Design review of a minibinder against a bacterial YdhG-like domain-containing protein

The starting design was a 78-residue minibinder, modelled with its first helix lying across the strands of a bacterial YdhG-like domain-containing protein. Around that helix, its acidic loops met several target arginines.

Target sequence: MATAKQPVTAPTVISVDDFLAGNPDERRRADAGRLRAIMGELTGEPAVMWGPSIVGFGSYHYTYESGRSGDAPLVGFSPRKQNLVLYLTGGGLEERDDALLARLGPHRAGQGCIYLRRLDDVDESVLRQLIERTVQVHRGVDGGSGR

Starting binder: QVYDFDSDETFDNGLEVLAFANQLLDELDIDVDDDPEIRIRYRNSDGDPITAIWRDADVRGYDENGREIPLFPGEPVQ

Here is the predicted structure of the unmutated complex.
């Protein structure tokens, strides 16, 4: 059921197809289509809009020590003006010590995000491994399933 | 360059803070390669005041005493 407020950490009924098609930049639309396919394949989940700008895949439930809790997508992305933003929270994006990020190609990364100019600039095999790692972390943690 | 914001929004998950910072980058037409710093003051759902600092694609949170706190559930503070 919809609430009066739809934060970025809640799925919506906004059409992913409409959101992506609405981006005026053809290169951004093409890269977003590729990311959607990759993340859909690696998660086995349909693309769903989380808030107004995140195309997310799957979900996990989180709880802070305070008792605050909510849901978040396993992985997601957002096509932005200057960058493709990949949301890989919990995926070990501590850039200085991450051998996968060192092999990715041009990017900026920090806790929770990778910023890319174009998908053609990076090694897709490395990108897939980063996404898979994040998915595995959340699926092994969320619900305790240890798969 | 440093950009300083007070937000009336309530954020809990660091994902929300990242999404807000990325929205600001778009709205202000800021290139991440120019090494911007974005500071966002907000309150979590418990009413705690938090300052988030986004710099070089990294986001860190601080309580009202300047002590670093985790913005993502279950993740250690750097």
């Amino acid at each position: 059921m919809a609430t009066a407020k739809q934060p970025v950490t809640a799925p919506t009924v906004i059409s992913v197809d409409d959101f992506l098609a609405g981006n005026p930049d053809e290169r951004r639309r093409a890269d977003a289509g590729r990311l959607r396919a990759i993340m859909g394949e690696l998660t086995g989940e349909p693309a769903v809009m989380w808030g107004p700008s995140i195309v997310g895949f799957g979900s996990y439930h989180y709880t802070y020590e305070s008792g605050r809790s909510g849901d978040a997508p396993l992985v997601g992305f957002s096509p932005r003006k200057q960058n493709l933003v990949l949301y890989l929270t919990g995926g070990g994006l501590e850039e200085r010590d991450d051998a996968l990020l060192a092999r990715l190609g041009p990017h900026r990364a920090g806790q929770g995000c990778i910023y890319l100019r174009r998908l053609d600039d990076v090694d897709e095999s490395v990108l897939r491994q980063l996404i898979e790692r994040t998915v595995q972390v959340h699926r092994g943690v969320d619900g305790g399933s240890g798969r | 360059q440093v950009y300083d914001f007070d937000s009336d929004e309530t954020f809990d998950n660091g994902l929300e803070v990242l999404a807000f910072a990325n929205q600001l980058l778009d709205e202000l037409d800021i290139d991440v390669d120019d090494d911007p710093e974005i500071r966002i003051r907000y309150r979590n759902s418990d009413g705690d005041p938090i300052t988030a600092i986004w710099r070089d694609a990294d986001v860190r949170g601080y309580d009202e005493n300047g002590r670093e706190i985790p913005l993502f559930p279950g993740e250690p503070v750097q």

The structures and the effects on binding described here all came from computation, not experiment. Mutations were always in the binder, and the residues named as their contacts belong to the target. Each candidate was built from the best design so far and compared with it.

1. Lysine went in place of Leu15, which lay against target Thr9, Ile54, Pro73 and Tyr87, and valine in place of Ala57, which touched Arg108, Ala109 and Tyr115. The candidate ranked worse. The binder shifted, Lys15 moved to Ala72 and Thr89, and position 57 lost a backbone hydrogen bond to Gly110. A charge probably suited the leucine's largely hydrophobic site poorly, though either mutation could have been responsible.

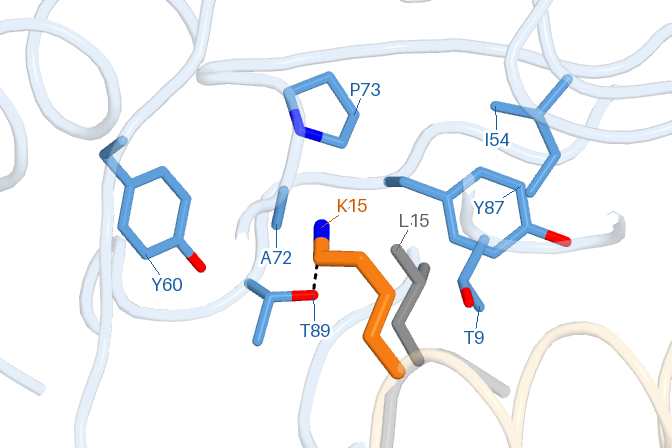
Leu15 to lysine near target Ile54 and Tyr87, with the old side chain gray, the new one orange and target residues blue. These views use one predicted model apiece and draw its polar contacts as dashes; only those that persist from model to model count as bonds in the text.

2. Glutamate replaced Ala19, which grazed target Ile54 and Tyr87, and glycine replaced Asp56, a salt-bridge partner of Arg108. Predicted binding was essentially unchanged, and neither was kept. Glu19 reached Thr9 and hydrogen-bonded to Ser53, perhaps offsetting the lost bridge.

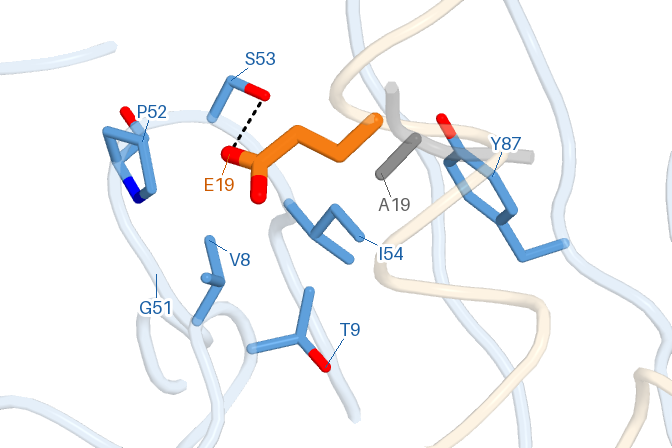
Ala19 to glutamate, with target Thr9 and Ser53.

3. This candidate had valine in place of Thr10, a loop residue just reaching target Lys5, and alanine in place of Glu16, which lay against Val8 and Thr9 from the helix. It ranked better, and both mutations were carried forward. Val10 rested on Lys5, Ala16 kept only faint contact, and the backbone of binder Gly14 bonded to target Tyr64. Less polar side chains may have suited the target's N-terminal loop, but their contributions were not separated.

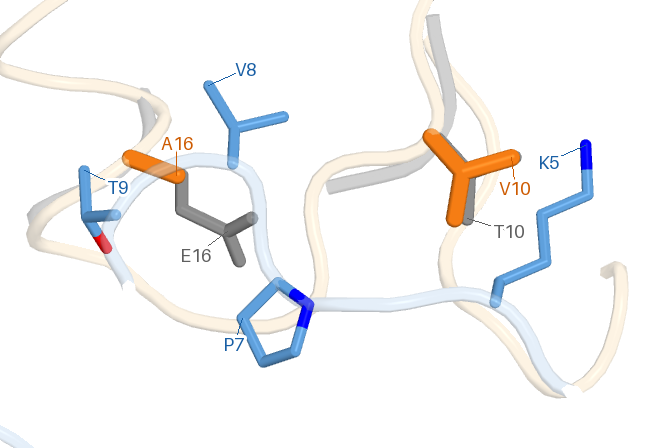
Glu16 to alanine and Thr10 to valine, with target Lys5, Val8 and Thr9.

4. In the loop after the helix, tyrosine replaced Ile30, whose backbone bonded to target Gln82, and leucine replaced Asp33, which paired with Arg108 and Arg117. The ranking stayed about level, so both were set aside. Tyr30 hydrogen-bonded to Arg108, possibly compensating for Leu33, which found no lasting partner.

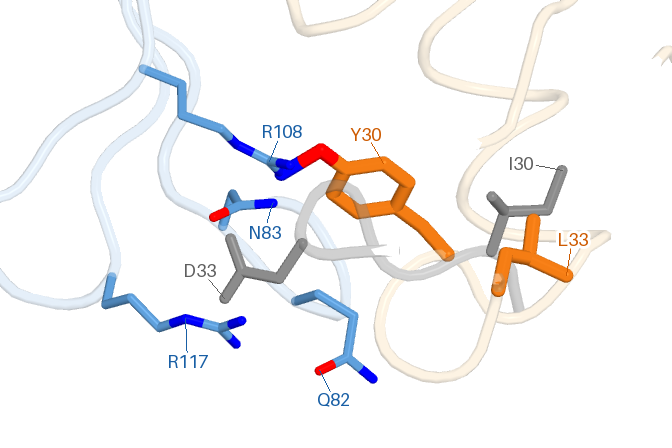
Ile30 to tyrosine and Asp33 to leucine, with target Gln82, Arg108 and Arg117.

5. On the helix, tyrosine went in place of Leu18, which touched target Gly112 and Cys113, and isoleucine in place of Asp26, which held Arg80 and the Lys81 backbone. The calculation strongly disfavored the pair. No reliable pose emerged, so crowding by the ring and loss of the salt bridge remained conjectures.

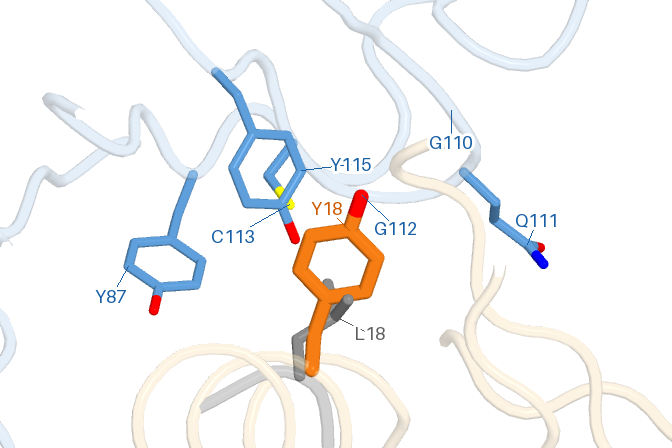
Leu18 to tyrosine, overlaid on the earlier pose, with target Gly112 and Cys113.

6. Alanine replaced Asp33, still paired with target Arg108 and Arg117, and arginine replaced Trp54, a strand residue resting on and hydrogen-bonded to Tyr115. Predicted binding improved, making this the best design so far. Arg54 kept a bond to Tyr115. The salt bridges at position 33 disappeared, but binder Asp31 gained target Asn83 and binder Val32 gained Tyr115, suggesting a better-seated loop. Neither mutation could be credited alone.

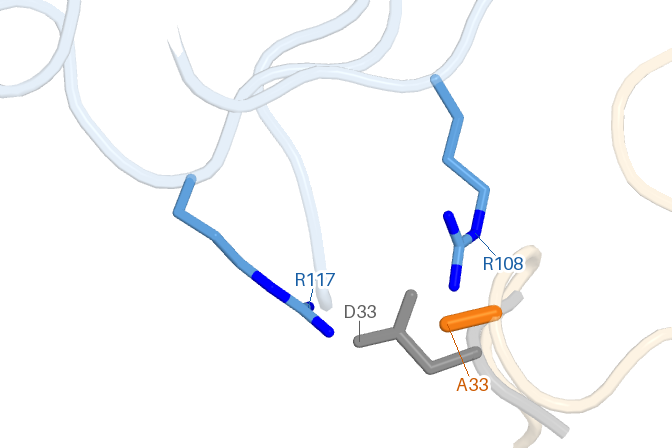
Asp33 to alanine, with target Arg108 and Arg117.

7. Methionine went in place of Leu71, whose backbone bonded to target Tyr64, and aspartate in place of Gly74, which had no regular partner in the same loop. Predicted binding was reduced. Met71 kept the bond and Asp74 only brushed Ser145, so the local contacts offered little explanation.

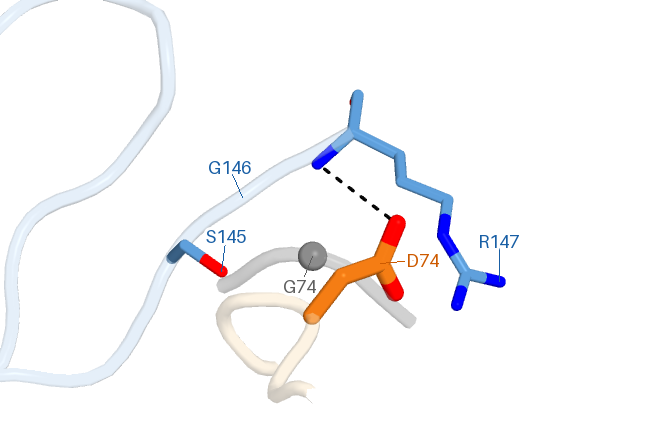
Gly74 to aspartate, with target Ser145, Gly146 and Arg147.

8. The sole mutation was aspartate in place of Asn13, which sat just before the helix and hydrogen-bonded to target Tyr62. It ranked far worse. Asp13 still touched the tyrosine but lost the bond. As the two side chains are similar in size, the site probably needed the amide's hydrogen-bond donor or tolerated charge poorly.

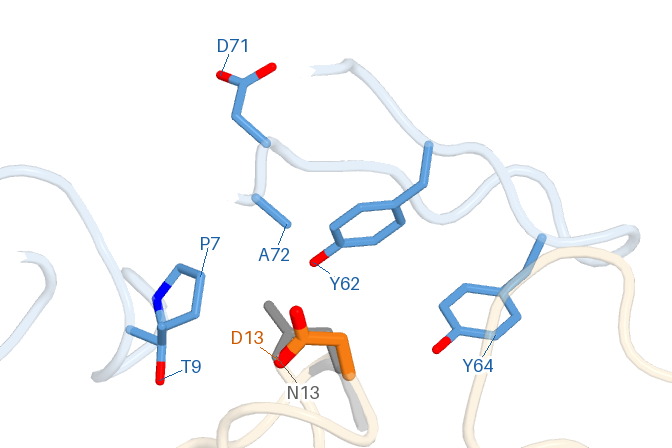
Asn13 to aspartate, with target Thr9, Tyr62 and Asp71.

9. Glutamate replaced Asp26, the partner of target Arg80 and Lys81, and aspartate replaced Phe72, a loop residue lying on Thr89 and Gln111. This candidate was disfavored. Glu26 preserved its predecessor's contacts, whereas Asp72 merely grazed Tyr64, making the missing ring the likelier cause.

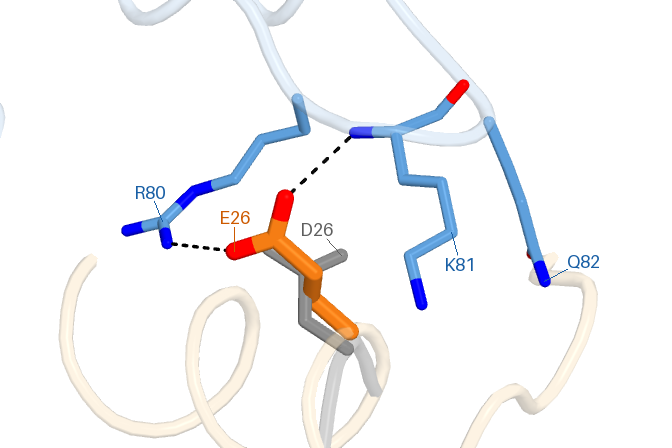
Asp26 to glutamate, with target Arg80 and Lys81.

10. Valine was tried alone in place of Arg54, which hydrogen-bonded to target Tyr115. Predicted binding fell. Val54 made no consistent contact, and was presumably too short and nonpolar to engage a tyrosine that both tryptophan and arginine had reached.

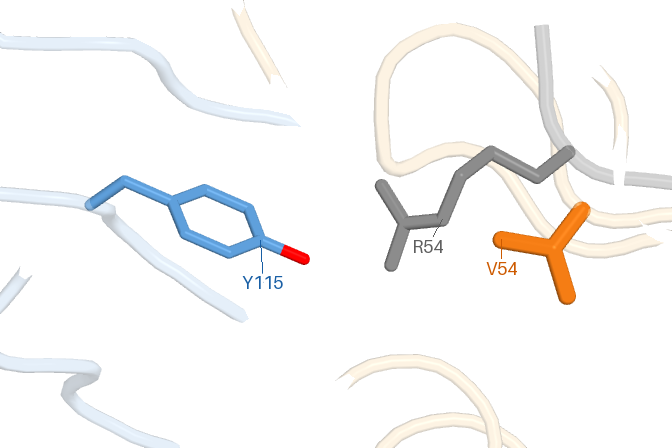
Arg54 to valine, with target Tyr115.

11. Glutamate went in place of Asp58, a strand residue touching target Gly110 and bonded to the Gln111 backbone. The calculation favored it, and it was carried forward. Glu58 itself hardly met the target, but binder Leu18 and the Val59 backbone engaged Gln111, and binder Ala33 reached Arg108. Releasing the old bond may have let those residues settle.

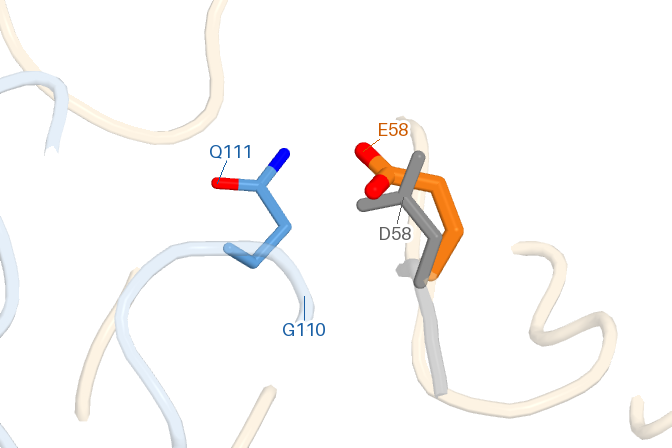
Asp58 to glutamate, with target Gly110 and Gln111.

12. Aspartate replaced Ala16, in light contact with target Val8 and Thr9, and valine replaced Glu75, which skimmed Gln111 from a loop. Predicted binding was sharply reduced. Asp16 formed hydrogen bonds to Thr9, while Val75 scarcely reached Glu94. Stripping water from an acid at position 16 may have cost more than the bonds returned, consistent with candidate 3, though neither candidate isolated that position.

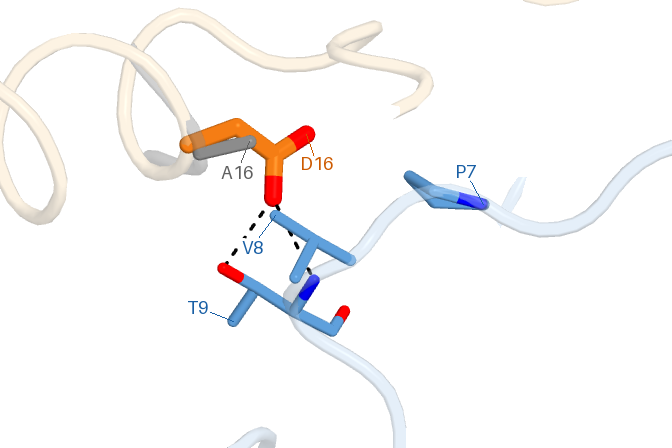
Ala16 to aspartate, with target Pro7, Val8 and Thr9.

13. Aspartate went in place of Asn22, a helix residue hydrogen-bonded to target Tyr87 and Tyr115, and leucine in place of Ala57, nestled against Arg108, Ala109 and Tyr115. The pair ranked worse. Asp22 kept both bonds, but Leu57 lost Tyr115 and binder Asp26 lost its bridge to Arg80. Buried charge or extra bulk could each have contributed.

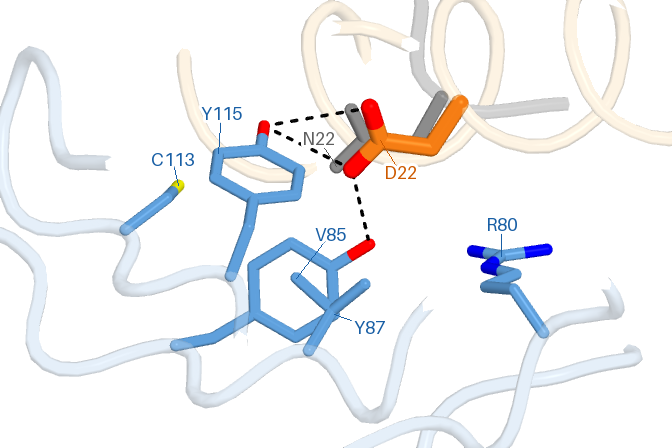
Asn22 to aspartate, with target Tyr87 and Tyr115.

14. Valine replaced Phe5, a first-strand residue with no persistent target contact. The mutation was disfavored by the calculation. Val5 made no contact either, so any effect was presumably indirect, perhaps through the binder's own fold.

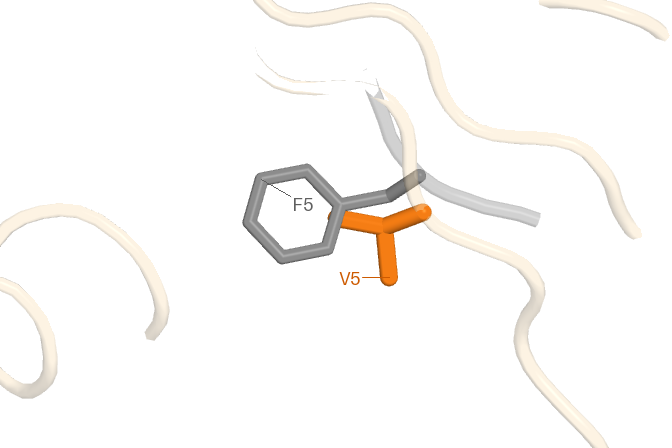
Phe5 to valine, with no target residue near enough to draw.

15. Alanine replaced Gly14, whose backbone bonded to target Tyr64 at the start of the helix, and leucine again replaced Ala57, beside Arg108, Ala109 and Tyr115. The candidate ranked far worse. The bond from position 14 disappeared, Leu57 lost Tyr115, and binder Asp56 lost its bridge to Arg108. One or both sites probably lacked room for a larger residue.

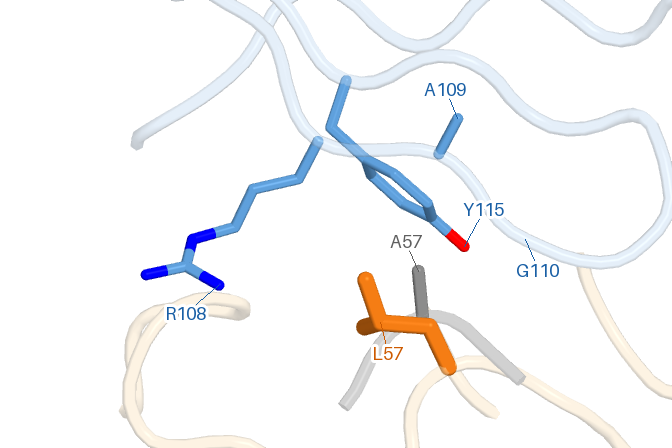
Ala57 to leucine, with target Arg108, Ala109 and Tyr115.

16. Glutamate went in place of Asn44, a strand residue against target Arg68, and threonine in place of Phe72, by then resting on Thr89 and Gly90. A large drop in predicted binding followed. Glu44 added a salt bridge to Arg68, but Thr72 made only glancing contacts. As in candidate 9, losing the ring was a plausible but unisolated cause.

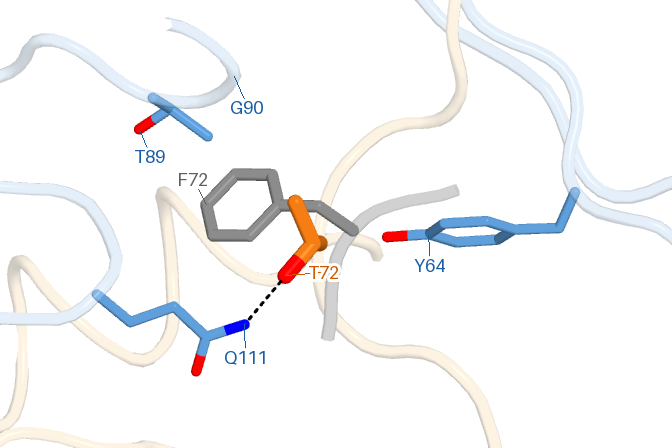
Phe72 to threonine, with target Tyr64, Thr89 and Gly90.

17. Aspartates replaced both Asn22, bonded to target Tyr87 and Tyr115, and its helix neighbor Gln23, which brushed Arg80. The calculation strongly disfavored them. Asp22 kept its bonds, and Asp23 bonded to Ser53 and paired with Arg80, while binder Asp26 lost that salt bridge. The clustered acids may have repelled one another and competed for one arginine.

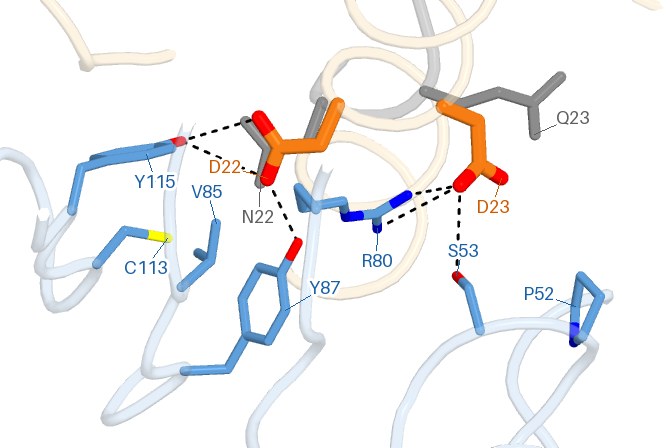
Asn22 and Gln23 to aspartate, with target Ser53, Arg80, Tyr87 and Tyr115.

Candidate 11 was the best design overall and ranked far better than the start. It carried valine in place of Thr10, alanine in place of both Glu16 and Asp33, arginine in place of Trp54 and glutamate in place of Asp58, and its interface was predicted with confidence.

Final binder: QVYDFDSDEVFDNGLAVLAFANQLLDELDIDVADDPEIRIRYRNSDGDPITAIRRDAEVRGYDENGREIPLFPGEPVQ

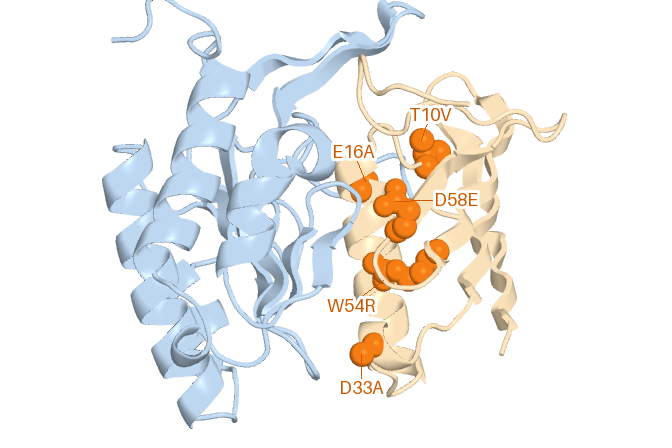
The final complex, with the target pale blue, the binder pale orange and side chains that differ from the start as orange spheres.

The predictions favored a binder helix with hydrophobic Leu15 against target Ile54, Pro73 and Tyr87, Leu18 beside Cys113, and an acid at position 26 facing Arg80. Neutral amides were preferred opposite the target's tyrosines, most clearly Asn13 at Tyr62 and more tentatively Asn22 at Tyr87 and Tyr115. Position 54 did best with a long hydrogen-bonding side chain reaching Tyr115, and position 58 with glutamate. Around the edge, binder Asp12 and Asp46 paired with target Arg68, Asp31 with Arg117, and Asp56 with Arg108.

On the weaker evidence of paired mutations, the predictions also favored small residues at binder positions 14, 16 and 57 and an aromatic ring at 72. They argued against introducing charge at 13, 15, 16 or 22, crowding acids around target Arg80, and trimming binder Phe5 simply because it lay outside the interface. An extra hydrogen bond or salt bridge was a poor guide by itself, since several candidates gained one and still ranked far worse.